Scientist: The starting design is a 72-residue minibinder against a winged helix-turn-helix transcriptional regulator from the PVC group.

Target: MSVIQVYKCLCDEQRLRILNLLQEGPLCVCHLMEILEADQVKISKQLRYMKQLGMVESERCAQWMIYRLADGGNPLLVENLKCLQDCAGESLAFAADLRKRREVTARGRLDETLCKSVPEIRAEA

Starting binder: GLHPESAFLLRMLRKFFDRMMEVLEKEGKMKFKNENVPDFLKRVKKDLEDHLKEFEKELEERDAAEAAAKNN

Predicted starting complex, target first:
């Protein structure tokens, strides 16, 4: 993946919000739809594009697609994620996104047994 | 002007720009010892600057459109 493609991917508010949300662990498409208040087609296209560039990884769990930040990846991605983590506290919107994540995932805990391969959801199992 | 969240996004992307150039300089010295690394980095820098300018323009247009819609 070229540097230019990675940077172009980062030049999008919704994709930056997705990266910020995934820094706290994996999420399914339905979680992202609710938090970002965006439709499934748009979110899925964004995630597929980000996966193509090696920024996120996906796993199918029953009827759900679970997304997480890519691991052992591109040094450019690693440094950008560190920068994002350092800056995210400056944004009211990014902070609000993380608060909604915690609310949404707390409500979804009854369904976490459906996805055995999402470590944070199955930490107790 | 820009909405405060748009200004934040631009500041963050400029920091991303700087970090990516630092990584490329370090890796360029390791991977391209016998190549013209300055010319490669100059081309990459120009392309990244062009993308950042396009994004800034999009945010300015979006914020202006939202302000106009709110006043109507």
């Amino acid at each position: 993946m070229s540097v230019i493609q990675v940077y172009k991917c980062l030049c999008d508010e919704q994709r930056l919000r997705i990266l910020n949300l995934l820094q706290e662990g994996p999420l399914c498409v339905c979680h992202l739809m609710e938090i970002l208040e965006a439709d499934q087609v748009k979110i899925s296209k964004q995630l597929r594009y980000m996966k193509q560039l090696g920024m996120v990884e996906s796993e199918r769990c029953a009827q759900w697609m679970i997304y997480r930040l890519a691991d052992g990846g591109n040094p450019l991605l690693v440094e950008n994620l560190k920068c994002l983590q350092d800056c995210a506290g400056e944004s009211l919107a990014f902070a609000a996104d993380l608060r909604k994540r915690r609310e949404v995932t707390a409500r979804g805990r009854l369904d976490e047994t459906l996805c055995k391969s999402v470590p944070e959801i199955r930490a107790e199992a | 002007g820009l909405h405060p969240e748009s200004a934040f996004l631009l500041r963050m992307l400029r920091k991303f720009f700087d970090r990516m150039m630092e990584v490329l300089e370090k890796e360029g010295k390791m991977k391209f010892k016998n190549e013209n690394v300055p010319d490669f980095l100059k081309r990459v820098k120009k392309d990244l600057e062009d993308h950042l300018k396009e994004f800034e323009k999009e945010l300015e247009e979006r914020d202006a459109a939202e302000a106009a819609a709110k006043n109507n």

How does it sit?

Colleague: The structures and binding effects here are computed, so they are plausible estimates rather than measurements. The binder's first helix lays F8, M12, F16 and M20 along a largely hydrophobic surface that includes target L10, L76, L84, C87 and F94. Its second helix covers target I4, Y7 and C11. Each step is compared with the current lead, the best design so far.

Scientist: What does D47->Q do?

Colleague: It is expected to help, and is kept. Both side chains rest on target I4 from the second helix, while binder F16 gains target Y7 and binder K15 loses a salt bridge. The contacts offer no clear explanation.

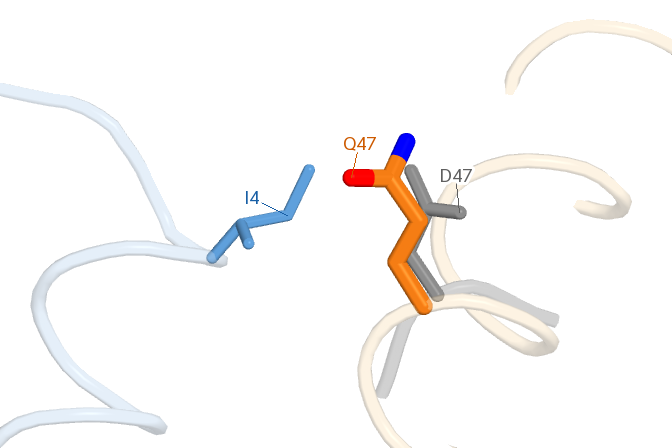
D47->Q beside target I4, with the old side chain gray, the new one orange and target residues blue. The close-ups each come from a single predicted structure, whose polar contacts are dashed; some don't hold up in repeat predictions, and the text doesn't count them.

Scientist: And L9->M with L52->F?

Colleague: Predicted binding is greatly reduced. In the first helix, position 9 trades target F94 for L16, and neighboring M12 loses both. In the second, position 52 loses target Y7. Either substitution could be disturbing the packing.

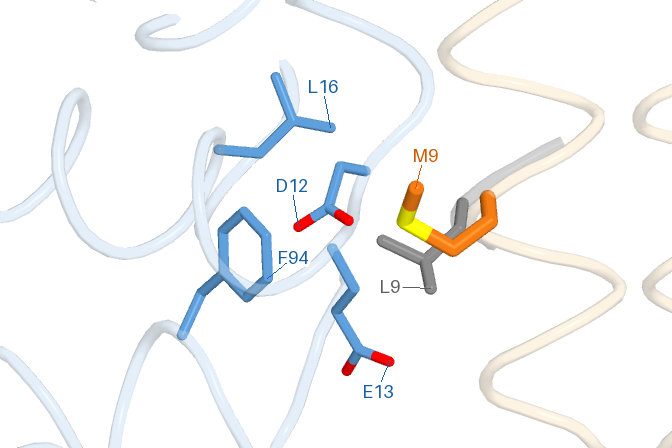
L9->M with target D12, E13, L16 and F94.

Scientist: What about K31->F with L48->M?

Colleague: The pair outperforms in silico and becomes the current lead. Late in the first helix, F31 reaches target V3 and L76, where lysine had no lasting contact. Binder M48 keeps target Y7 but loses I4. Covering more hydrophobic surface may help, though neither substitution is tested alone.

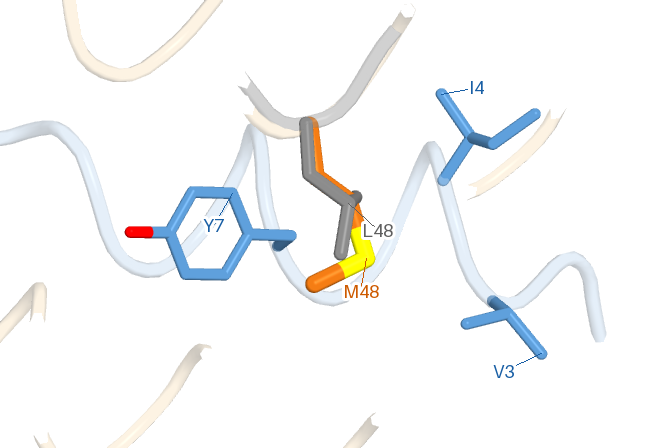
L48->M with target V3, I4 and Y7.

Scientist: How does R19->Y fare?

Colleague: It is inferior by the score. This first-helix arginine touches target C83 and forms a salt bridge with D86. Tyrosine lies against target E79 and C83 but has no charge, which probably suits this acidic patch less.

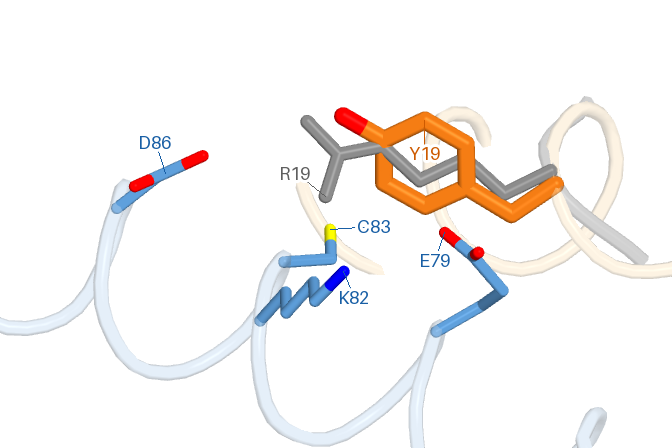
R19->Y with target E79, K82, C83 and D86.

Scientist: And F16->Y?

Colleague: That is expected to hurt. In the middle of the interface, tyrosine hydrogen-bonds to the backbone of target L76, but gives up target L16 and L84. Accommodating the hydroxyl seems to cost hydrophobic packing.

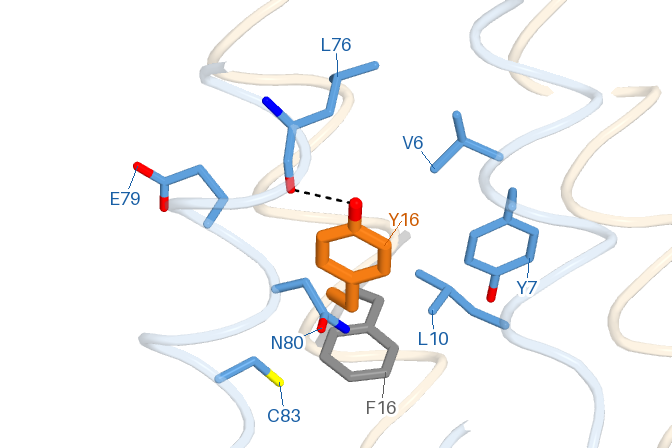
F16->Y among target Y7, L10, L76, N80 and C83.

Scientist: What happens with M12->R and R62->W?

Colleague: They underperform by a wide margin in silico. The binder cannot be placed reliably, so its new contacts are unknown. Binder M12 had nestled among target L16, L84, C87 and F94, and binder R62 had paired with target E13. Burying a charge, losing that salt bridge, or both could be responsible.

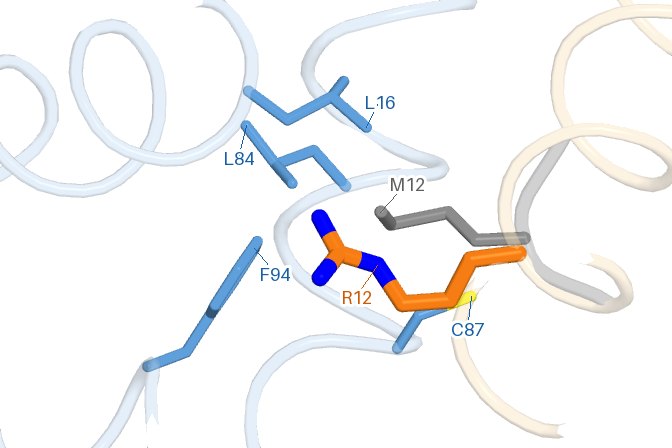
M12->R, overlaid on the earlier design's pose, with target L16, L84, C87 and F94.

Scientist: What does L13->A do?

Colleague: Predicted binding is improved, and the alanine is carried forward. It retains the backbone hydrogen bond to target Y7 while shedding leucine's packing against target Y7, L10 and C11. Elsewhere contacts shift both ways, with binder F31 gaining target P75 and binder V44 gaining target V3. Perhaps a smaller side chain lets the helices settle better.

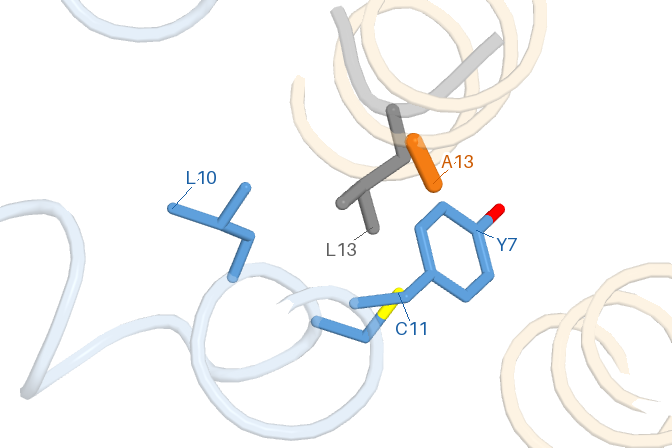
L13->A with target Y7, L10 and C11.

Scientist: And L9->K with Q47->M?

Colleague: This step is inferior by the score. Binder K9 adds a salt bridge to target E13, position 47 stays on target I4, and binder M12 loses target C83. A salt bridge may not repay the cost of stripping water from its charges, but the cause is not isolated.

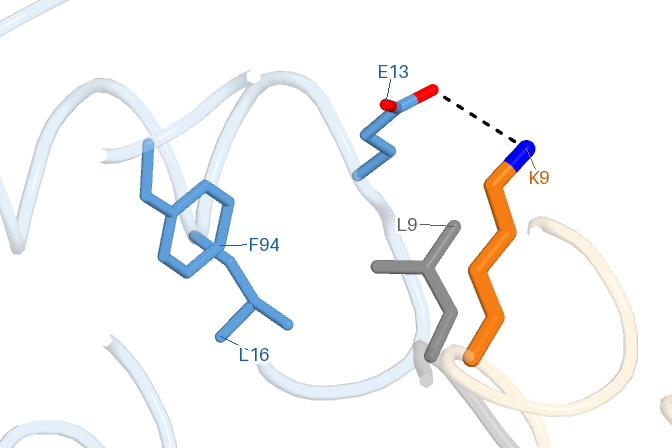
L9->K with target E13, L16 and F94.

Scientist: How about V44->T with R62->K?

Colleague: Predicted binding is essentially unchanged, so the current lead stays. Both second-helix substitutions preserve their contacts: threonine, shaped like valine, meets target V3, and lysine maintains the salt bridge to target E13.

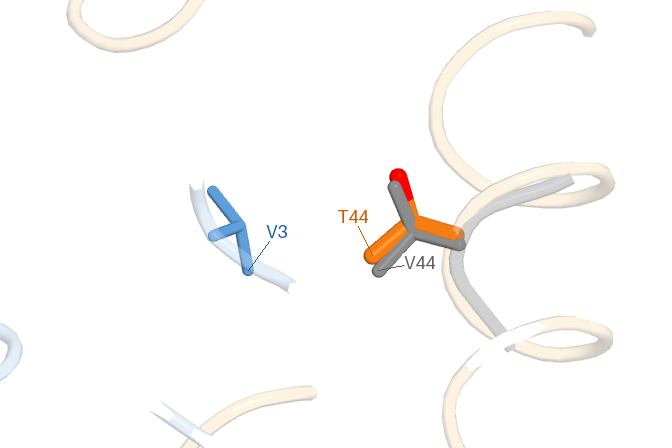
V44->T beside target V3.

Scientist: And L9->I with R11->Y?

Colleague: They come out about level in silico and are not kept. Binder I9 adds target L16 and F94, while position 11 exchanges a salt bridge with target E90 for contact with C87. The effects may cancel, or both may be small.

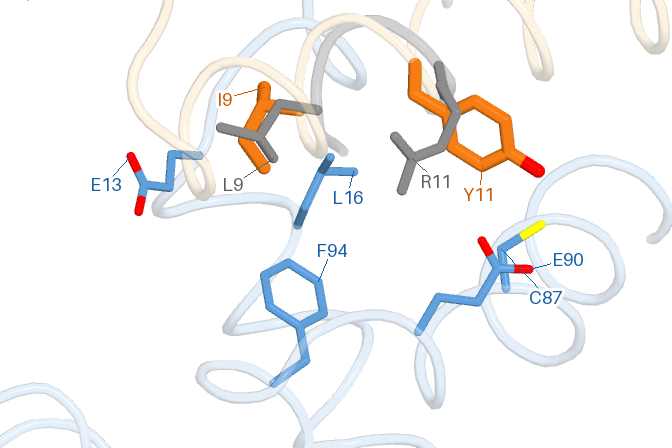
L9->I and R11->Y with target E13, L16, C87, E90 and F94.

Scientist: What about E27->N?

Colleague: It is expected neither to help nor to hurt. Glutamate touches target P75 from the first helix and the shorter asparagine does not, suggesting that this contact matters little.

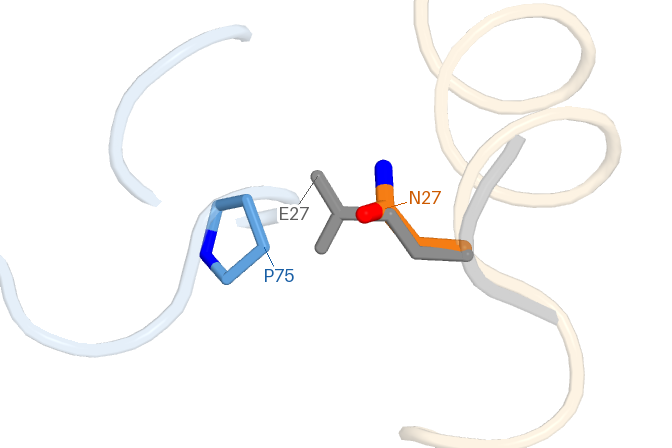
E27->N near target P75.

Scientist: And F55->W?

Colleague: By the score, it roughly ties with the current lead. The larger ring on the second helix keeps target C11 and adds D12, with no evident benefit, so phenylalanine stays.

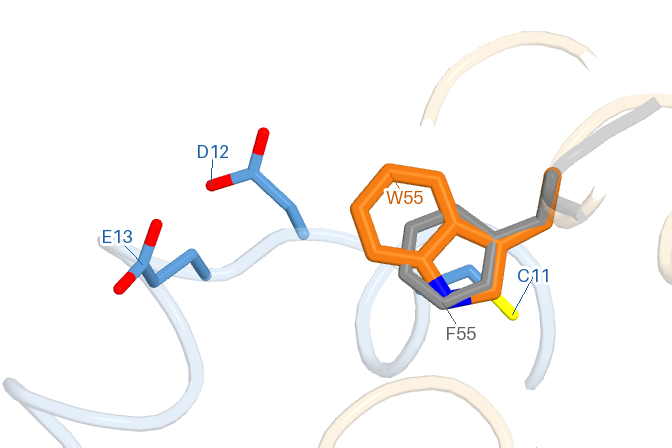
F55->W with target C11, D12 and E13.

Scientist: What comes of E27->L with F31->S?

Colleague: Predicted binding is about the same, and neither is adopted. Binder L27 only grazes target P75, and S31 loses the ring's contacts with target P75 and L76. So binder F31 looks dispensable, at least alongside L27.

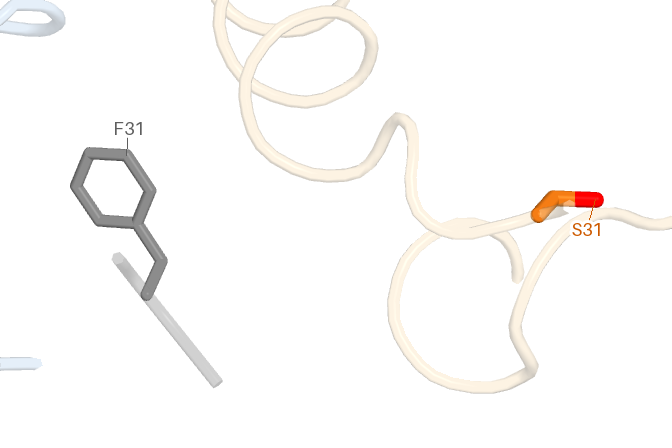
F31->S, with the old binder overlaid on the new pose and no target residue near enough to draw.

Scientist: And L52->S with F55->M?

Colleague: Together they underperform in silico. Binder S52 hydrogen-bonds to target Y7, which leucine only brushed, and M55 stays on target C11, but binder M48 loses target I4. Less hydrophobic bulk may loosen the second helix's fit, through either substitution.

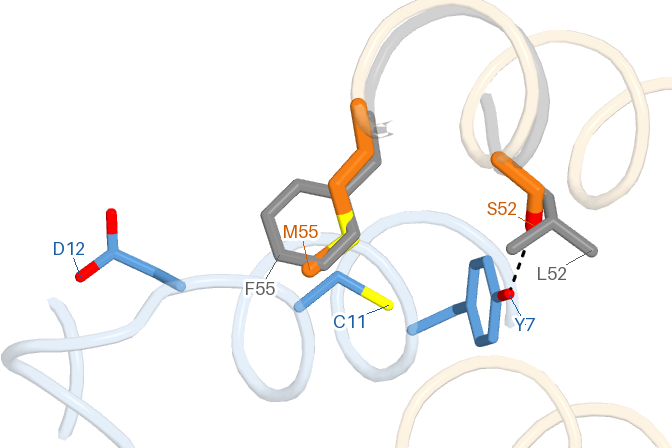
L52->S and F55->M with target Y7, C11 and D12.

Scientist: How do F17->Y and E27->S compare?

Colleague: They make little difference to the score and are left out. Either ring at position 17 lies against target Y7. Binder S27 lets go of target P75, as asparagine did, and binder R19 gains a hydrogen bond to the backbone of target E79.

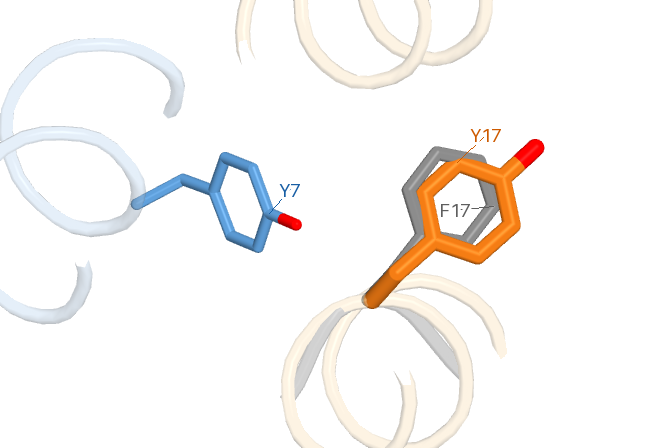
F17->Y beside target Y7.

Scientist: What about E5->V with M12->Y?

Colleague: Predicted binding is reduced. Early in the first helix, valine cannot make glutamate's hydrogen bonds to target S91 and the L92 backbone. Binder Y12 hydrogen-bonds to target N80, but binder F16 loses target L16 and L84. Lost polar contacts and crowding are both plausible causes.

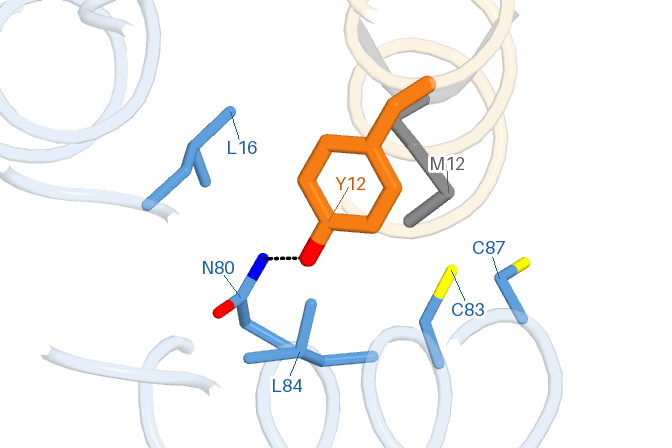
M12->Y among target L16, N80, C83, L84 and C87.

Scientist: And K33->P with F40->A?

Colleague: The pair is superior by the score and is kept. Loop position 33 has no stable target contact before or after, and position 40, in the second helix, gives up a glancing touch on target V3. Binder F32 now meets that valine. Proline may stiffen the loop, or alanine may make room.

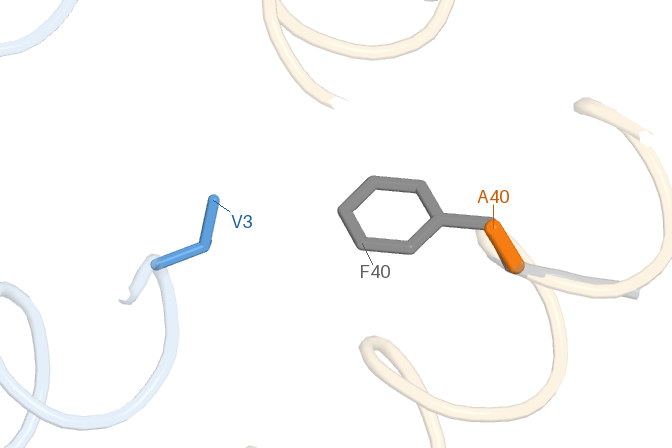
F40->A near target V3.

Scientist: Which design is best overall?

Colleague: That one, which far outperforms the start in silico and has a confidently predicted interface. It carries L13->A, K31->F, K33->P, F40->A, D47->Q and L48->M.

Final binder: GLHPESAFLLRMARKFFDRMMEVLEKEGKMFFPNENVPDALKRVKKQMEDHLKEFEKELEERDAAEAAAKNN

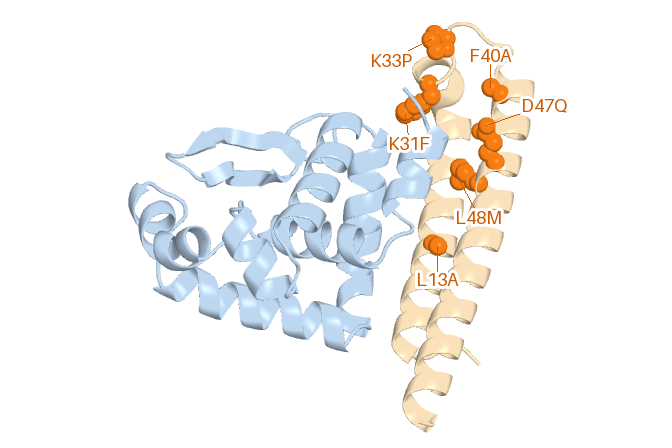
The final complex, with the target pale blue, the binder pale orange and side chains that differ from the start as orange spheres.

Scientist: So what does this target want from a binder?

Colleague: The predictions favor a hydrophobic first-helix face, with binder F8, M12, F16 and M20, a small alanine at 13, and a ring at 17 against target Y7. Binder F8 and M20 are never varied, so their case rests on contacts alone. Binder F32, V44, Q47 and M48 cover target V3, I4 and Y7, with glutamine preferred to aspartate at 47.

Around that core, they favor keeping polar partners: binder E5 for target S91, arginine at 19 near target E79 and D86, and a positive charge at 62 for target E13. Binder position 27 tolerates several side chains.

They disfavor tyrosine at binder 16 or 19. On the evidence of paired substitutions only, they also argue against arginine or tyrosine at 12, methionine or lysine at 9, and phenylalanine or serine at 52. Above all, they favor preserving the hydrophobic fit over adding a hydrogen bond at its expense.